The target was ribonuclease VapC1 from Mycobacterium tuberculosis.

Target sequence: MDECVVDAAAVVDALAGKGASAIVLRGLLKESISNAPHLLDAEVGHALRRAVLSDEISEEQARAALDALPYLIDNRYPHSPRLIEYTWQLRHNVTFYDALYVALATALDVPLLTGDSRLAAAPGLPCEIKLVR

Starting nanobody (VHH) sequence, numbered sequentially along the chain: QVQLVESGGGLVQAGGSLRLSCAASRSNTSLAFMGWYRQAPGKQRELVADIIGARMTIYADSVKGRFTIARDNAKNTAYLQMNSLKPEDTAVYYCNAQLRDSGFRELWGQGTQVTVSS

Predicted starting complex, target first:
Amino acid sequence: MDECVVDAAAVVDALAGKGASAIVLRGLLKESISNAPHLLDAEVGHALRRAVLSDEISEEQARAALDALPYLIDNRYPHSPRLIEYTWQLRHNVTFYDALYVALATALDVPLLTGDSRLAAAPGLPCEIKLVR
Amino acid sequence: QVQLVESGGGLVQAGGSLRLSCAASRSNTSLAFMGWYRQAPGKQRELVADIIGARMTIYADSVKGRFTIARDNAKNTAYLQMNSLKPEDTAVYYCNAQLRDSGFRELWGQGTQVTVSS
């Protein structure tokens, strides 16, 4: 896999996770060109906040993850009207947030890297899914 | 630097068909979106058809079932097959694409005239 779109859960796992999936994701992201919509940064920040408030990670770990985030993801894309139209088209298949990543992966003709097995099992998606758990 | 080159326009009788082509001038250019817009005299430019990944498409309601967009990503080329043409389809047809750069920068072709006679 030379290039991918990556979702927020996978990025949080790569930045702050401790399991096997985190190790795999860090390796995949190191060896590929990673892409995401701008929404990614807000979703990652929100997930890190929840993880700190639930004592899953320390404030220091969350800070380090936020500092690394700008450098982990190579390219970010605007939520242009054209991208949003394709995202909307997928509203019956997946959530709107998930559809945004799927539409971007389809537009870039690259797989979507995700840890979400429900997304990976969703029928009728127009892009390849690479599941890492 | 990258240019979109359109072809296939012309004059056709109502009920006829035309196939438009749009090619990017550089084969190593990476395009995210490719599509067709049209503008009739005295009207605003409107979306006709759009495609991503050779799989997802959008069509204007006025052309659904009559027009088909396709894309050859290896050649950075989009095609618009126009069947069952009506005089109302008369317009200048413009190819449009967006580059994969961080801004999705737009490219427009110069346009090709399609004229449907009754």
């Amino acid at each position: 896999m030379d290039e991918c779109v990556v979702d927020a859960a996978a990025v949080v796992d790569a930045l702050a996770g401790k399991g096997a999936s985190a190790i795999v994701l860090r390796g995949l992201l190191k060896e590929s060109i990673s892409n995401a919509p701008h929404l990614l940064d807000a979703e990652v920040g929100h997930a890190l906040r929840r993880a700190v408030l639930s004592d899953e990670i320390s404030e220091e770990q969350a800070r380090a993850a936020l500092d690394a985030l700008p450098y982990l993801i190579d390219n970010r894309y605007p939520h242009s009207p054209r991208l949003i139209e394709y995202t909307w088209q997928l509203r019956h298949n997946v959530t709107f947030y998930d559809a945004l990543y799927v539409a971007l992966a389809t537009a870039l003709d690259v797989p979507l890297l995700t840890g979400d097995s429900r997304l990976a099992a969703a029928p009728g998606l127009p892009c390849e899914i690479k599941l890492v758990r | 630097q990258v240019q979109l080159v359109e072809s296939g326009g012309g004059l056709v009788q109502a009920g006829g068909s035309l196939r438009l082509s749009c090619a990017a001038s550089r084969s190593n250019t990476s395009l995210a979106f490719m599509g067709w817009y049209r503008q009739a005299p005295g009207k605003q430019r409107e979306l006709v058809a759009d495609i991503i990944g050779a799989r997802m498409t959008i069509y204007a309601d006025s052309v659904k079932g009559r027009f088909t967009i396709a894309r050859d990503n290896a050649k950075n080329t989009a095609y618009l097959q126009m069947n069952s043409l009506k005089p109302e389809d008369t317009a200048v047809y413009y190819c449009n694409a967006q580059l994969r750069d961080s801004g999705f920068r737009e490219l427009w072709g110069q346009g090709t005239q399609v004229t449907v006679s009754s």

All structures and binding effects were predicted computationally, and none was measured.

## Variant 1: Phe33Arg

As a result of Phe33Arg, predicted affinity fell sharply relative to the starting design, which remained the baseline. In the binder's CDR1, Phe33 had packed against target Arg82, Leu83, Tyr86 and Ala107. With arginine there, the complex could not be modelled confidently, plausibly because a positive charge now faced a largely nonpolar patch beside target Arg82.

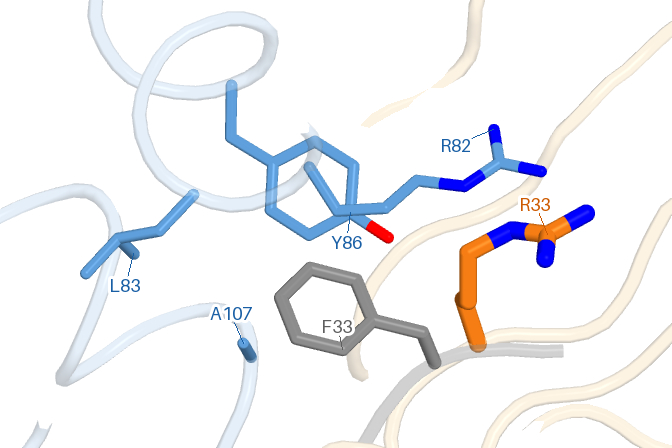
Phe33Arg, with the old side chain in gray, the new one in orange, and target Arg82, Leu83, Tyr86 and Ala107 in blue. Each close-up shows one of several predicted models, with close polar atoms joined by dashes; some don't hold up in repeat predictions, and the text doesn't count them.

## Variant 2: Ile52Ala

The Ile52Ala variant looked like an improvement in the predictions and became the baseline. In CDR2, isoleucine had contacted target Tyr86, Thr106 and Ala107. Alanine gave up Thr106, kept the other two and added a backbone hydrogen bond to Tyr86. Target Arg82 also gained a hydrogen bond from binder Tyr37 and packing from binder Asp50. The smaller side chain may have let the binder settle more closely.

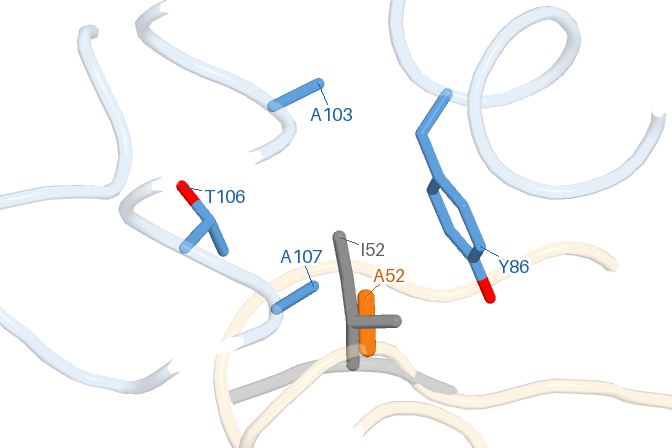
Ile52Ala with target Tyr86, Ala103, Thr106 and Ala107.

## Variant 3: Phe33Arg, Met56Ser, Arg100Glu

The predicted effect of Phe33Arg, Met56Ser and Arg100Glu on binding, judged against the baseline, was a large reduction. No reliable pose emerged. Besides removing the Phe33 ring, the variant shortened CDR2 Met56, which had lain against target Tyr86, Gln89, Leu90, Thr106 and Pro126. It also reversed the charge of CDR3 Arg100, the salt-bridge partner of target Glu3. Because Phe33Arg had been damaging alone, the cost of the other two was unclear.

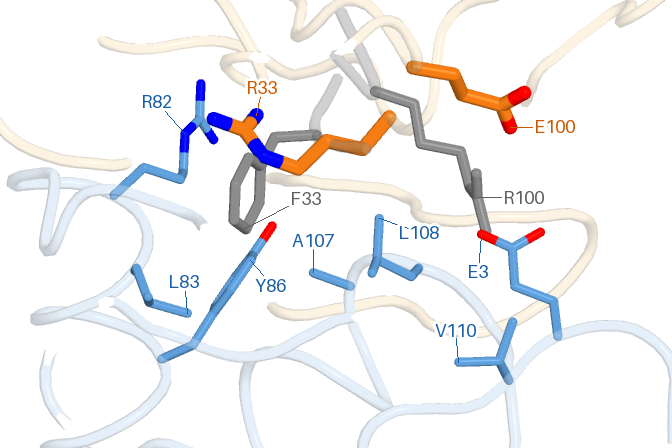
Phe33Arg and Arg100Glu with target residues including Glu3, Arg82, Tyr86 and Leu108.

## Variant 4: Ala54Asn

After Ala54Asn, predicted binding appeared unchanged, and the substitution was not kept. Neither residue made a stable target contact from this CDR2 position. Neighbouring binder Arg55 gained packing against target Thr106, without evident benefit.

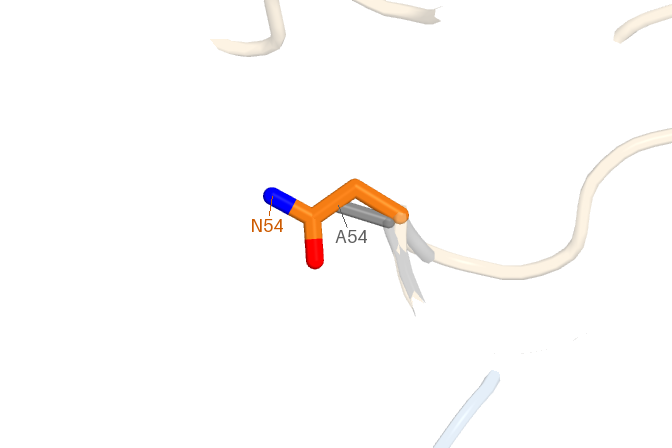
Ala54Asn, with no target residue near enough to be drawn.

## Variant 5: Ile58Leu

With Ile58Leu, computed affinity was neither raised nor lowered, so the baseline stood. In CDR2, isoleucine had rested against target Glu85 and Tyr86, whereas leucine met Tyr86 and Gln89. The two similarly sized hydrophobic side chains seemed to cover this helix about equally well.

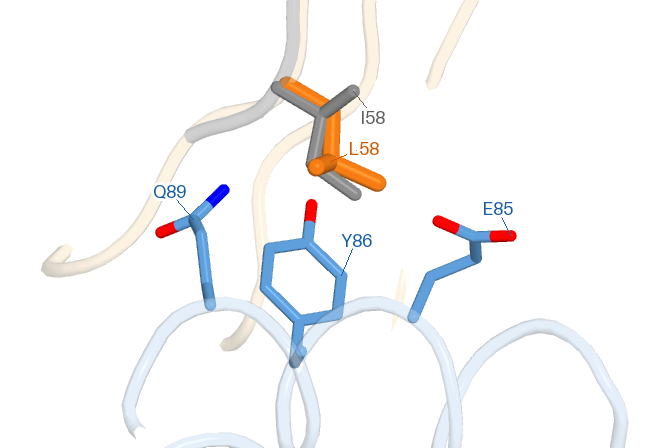
Ile58Leu with target Glu85, Tyr86 and Gln89.

## Variant 6: Arg100Lys

Arg100Lys left the binder's modelled hold on the target about as it was, and arginine was retained. Lysine lost the salt bridge to target Glu3, but still packed against target Leu108 and added a hydrogen bond to its backbone. Either the new bond compensated or the salt bridge contributed little.

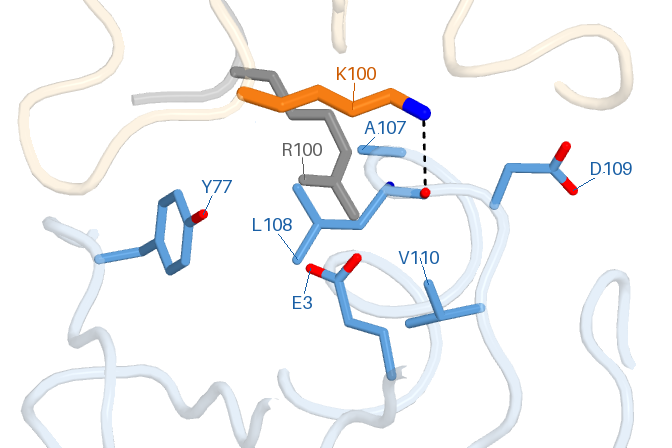
Arg100Lys with target residues including Glu3, Tyr77 and Leu108.

## Variant 7: Gly53Val, Arg55Val, Ile58Thr

As a result of Gly53Val, Arg55Val and Ile58Thr, all in CDR2, much predicted affinity was lost. Binder Val53 gained packing against target Ala107 and Asp109, while Val55 lost arginine's marginal contacts. Binder Thr58 hydrogen-bonded to target Gln89 but no longer covered Tyr86. Elsewhere, binder Asp50 stopped packing against that tyrosine, and binder Tyr37 lost its bond to target Arg82. Poorer burial of Tyr86 may have mattered, although no substitution was isolated.

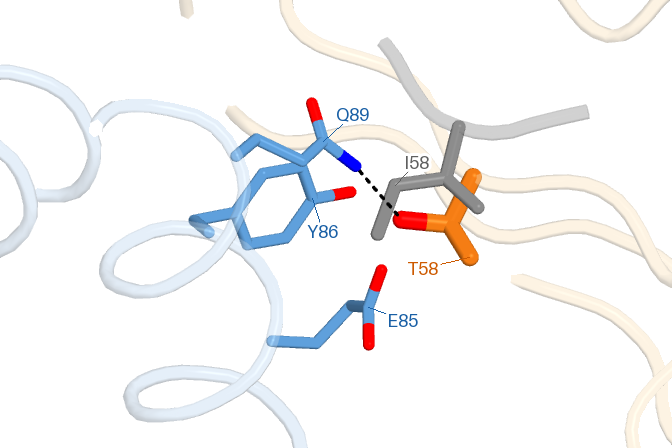
Ile58Thr with target Glu85, Tyr86 and Gln89.

## Variant 8: Gly53Lys, Asp101Asn, Phe104Ser

The variant combining Gly53Lys, Asp101Asn and Phe104Ser looked like a large step backward in predicted binding. In CDR3, Phe104 had packed against target Tyr77 and Pro78; serine kept Tyr77 and hydrogen-bonded to the backbone of target Arg76. Binder Lys53 and Asn101 only grazed the target. The pose shifted, creating CDR2 contacts but separating binder Ala32, Phe33 and Tyr37 from target Ala107, Leu83 and Arg82, respectively. The new contacts apparently did not make up for those lost.

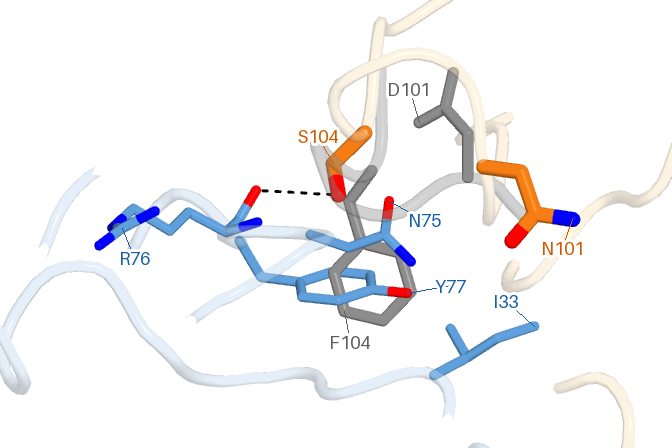
Phe104Ser and Asp101Asn with target Asn75, Arg76 and Tyr77, the old binder superimposed on the new pose.

## Variant 9: Leu31Met, Phe33Ile, Gly103Asp

The computed effect of Leu31Met, Phe33Ile and Gly103Asp was neutral, and none was carried forward. Binder Ile33 retained target Arg82, Tyr86 and Ala107 but not Leu83, suggesting that an aliphatic side chain could replace much of the ring. Binder positions 31 and 103 remained peripheral. New hydrogen bonds from binder Arg55 to target Pro126 and binder Gln98 to target Ser80 may have offset contacts lost around Arg82.

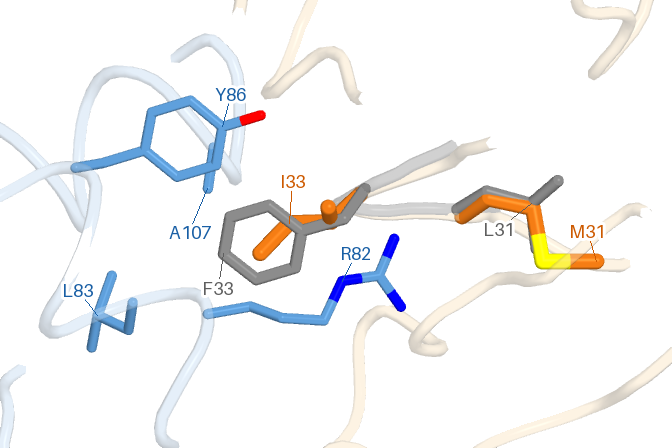
Phe33Ile and Leu31Met with target Arg82, Leu83, Tyr86 and Ala107.

## Variant 10: Ala32Val, Ile58Val, Asn96Tyr

After Ala32Val, Ile58Val and Asn96Tyr, binding was predicted to be reduced. Both valines kept their predecessors' packing partners, and CDR3 Tyr96 still hydrogen-bonded to target Arg82 while also packing against it. Arg82 gained contact with binder Leu47 but lost the binder's Tyr37 hydrogen bond and Asp50 packing. The backbone bond from binder Thr57 to target Gln89 also disappeared. The bulky tyrosine may have disturbed the arrangement around Arg82, but its effect could not be separated from that of the valines.

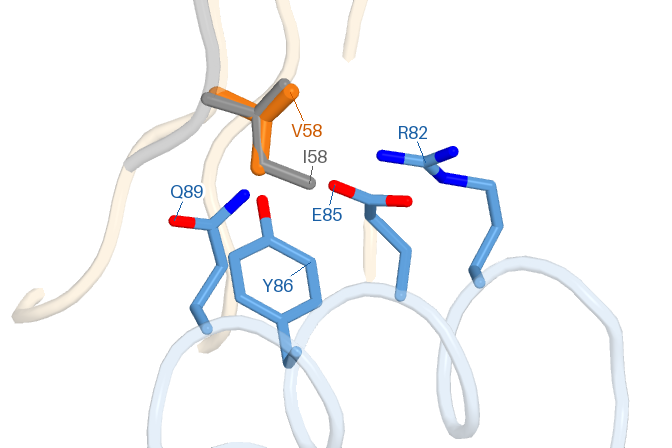
Ile58Val with target Arg82, Glu85, Tyr86 and Gln89.

## Variant 11: Asp50Leu, Ala52Val, Phe104Thr

With Asp50Leu, Ala52Val and Phe104Thr, predicted affinity was lowered far below the baseline. The binder could not be placed with confidence. In CDR2, Asp50 had formed a salt bridge with target Arg82 and hydrogen bonds with target Tyr86, and a leucine side chain can supply neither. That loss was a plausible cause, as were added bulk at binder position 52 and removal of the ring at 104.

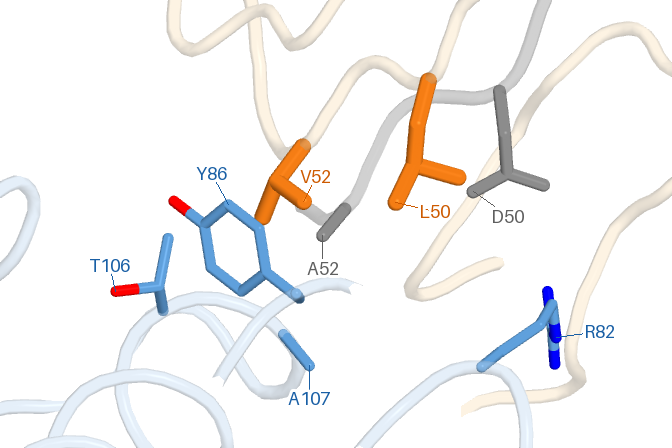
Ala52Val and Asp50Leu with target Arg82, Tyr86, Thr106 and Ala107.

## Variant 12: Asn96Glu

Asn96Glu left the binder's predicted hold on the target tighter, and it joined Ile52Ala in the baseline. The hydrogen bond to target Arg82 became a salt bridge, giving that arginine a second acidic partner alongside binder Asp50. Better charge complementarity was the likely explanation, although binder Asn73 also gained a hydrogen bond to target Asp109.

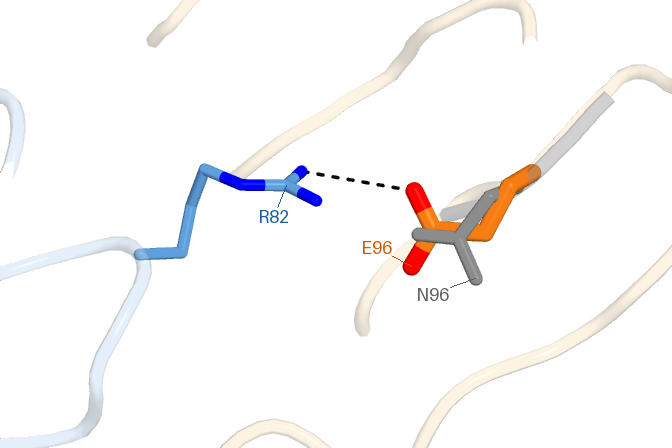
Asn96Glu with target Arg82.

## Variant 13: Gly53Ala, Ala54Asn, Asp101Glu

As a result of Gly53Ala, Ala54Asn and Asp101Glu, predicted affinity was gained, and all three entered the baseline. Binder Asn54 now packed against target Thr106 and Asp109, formed a backbone-to-backbone hydrogen bond with Thr106 and bonded to the backbone of target Pro126. Binder Ala53 made only light contacts, and Glu101 no lasting ones. Among other adjustments, binder Ala52 exchanged target Ala107 for Thr106 and binder Met56 gained a backbone bond to target Tyr86, while binder Thr57 and Asn73 lost their hydrogen bonds.

Ala54Asn alone had been neutral, so its new contacts apparently depended on context. The adjacent Ala53 may have positioned the loop, but Glu96 and Glu101 had also been absent from that earlier variant.

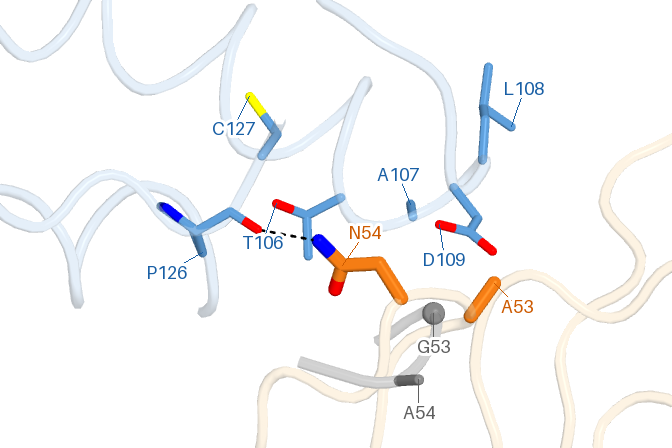
Ala54Asn and Gly53Ala with target residues including Thr106, Ala107, Asp109 and Pro126.

## Variant 14: Asp50Val, Arg100Ile, Phe104Tyr

The variant carrying Asp50Val, Arg100Ile and Phe104Tyr looked like a major setback in the predictions. It gave no dependable model of the complex. Two salt bridges were no longer possible: binder Asp50 to target Arg82, and binder Arg100 to target Glu3. Tyrosine also added a hydroxyl to a ring that by then lay against target Tyr77, Pro78, Ser80, Leu83 and Leu104. Both variants lacking Asp50 had fared badly, suggesting its importance, although neither isolated it.

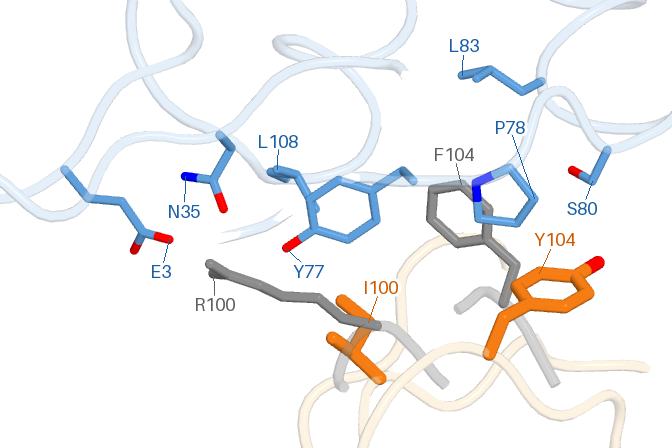
Phe104Tyr and Arg100Ile, superimposed on the earlier design's pose, with target residues including Glu3, Asn35, Tyr77 and Pro78.

## Variant 15: Ala52Gly

The predicted effect of Ala52Gly, judged against the baseline, was a large reduction in binding. Glycine kept the backbone hydrogen bond to target Tyr86 but lost packing against Tyr86 and Thr106. Binder Asn54 lost its backbone bond to Thr106, and binder Ala32 and Ile58 each lost a contact, although binder Thr57 regained its bond to target Gln89. The alanine methyl group probably both filled space and restrained the loop.

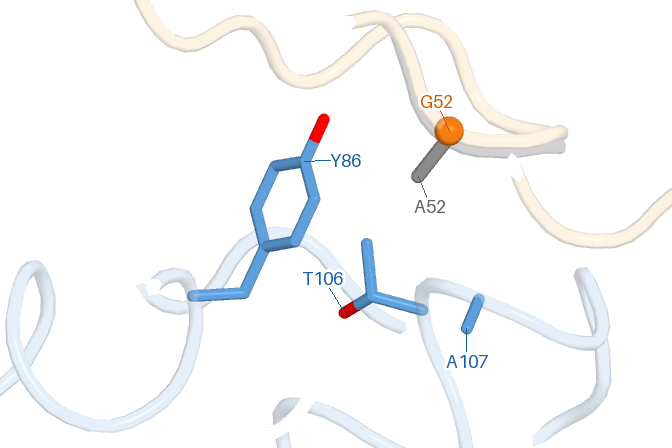
Ala52Gly with target Tyr86, Thr106 and Ala107.

## Variant 16: Ala52Phe

Ala52Phe left the binder's predicted hold far looser, and alanine was retained. No convincing binding pose was found. The space beside target Tyr86 and Thr106 was probably too small for a phenyl ring, consistent with the earlier preference for alanine over isoleucine.

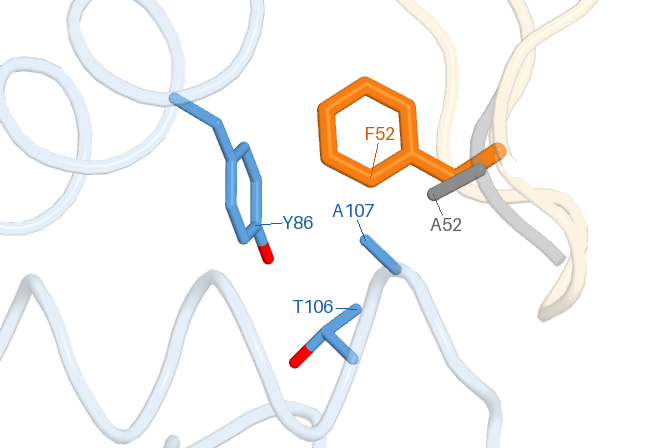
Ala52Phe with target Tyr86, Thr106 and Ala107.

## Final design and target preferences

Variant 13 was the best design overall and was predicted to bind far better than the start. It carried Ile52Ala, Gly53Ala, Ala54Asn, Asn96Glu and Asp101Glu, and its interface was modelled with confidence.

Final sequence: QVQLVESGGGLVQAGGSLRLSCAASRSNTSLAFMGWYRQAPGKQRELVADIAANRMTIYADSVKGRFTIARDNAKNTAYLQMNSLKPEDTAVYYCEAQLRESGFRELWGQGTQVTVSS

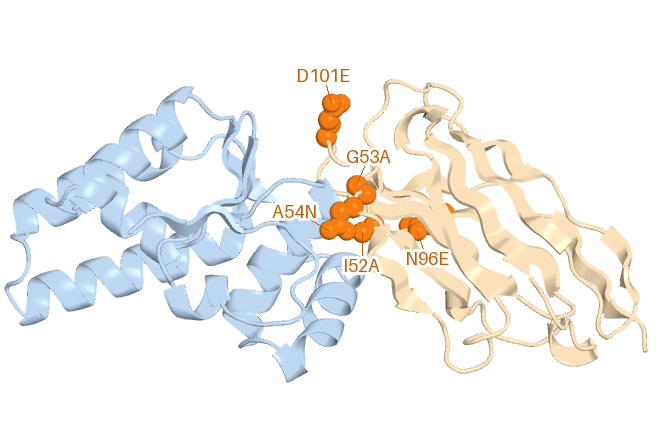
The final complex, with the target in pale blue, the binder in pale orange and side chains that differ from the start as orange spheres.

The predictions favored a binder organized around target Arg82 and Tyr86. The arginine was best met by acidic side chains at binder positions 50 and 96, supported by framework Tyr37. The tyrosine was covered by hydrophobic binder residues Phe33, Met56 and Ile58 and hydrogen-bonded by CDR2. Leucine was tolerated at 58, as was isoleucine at 33 in a combined variant. Alanine was the best residue tried at 52, and binder Asn54, in a design containing Ala53, extended the interface at target Thr106, Asp109 and Pro126. In CDR3, the favored designs kept Phe104 against target Tyr77 and Pro78, while either arginine or lysine served at 100.

The predictions most directly disfavored arginine at binder position 33 and glycine or phenylalanine at 52. Less certainly, because the evidence came from combined substitutions, they argued against nonpolar residues at 50, valine or lysine at 53, tyrosine at 96, and small polar residues at 56, 58 or 104.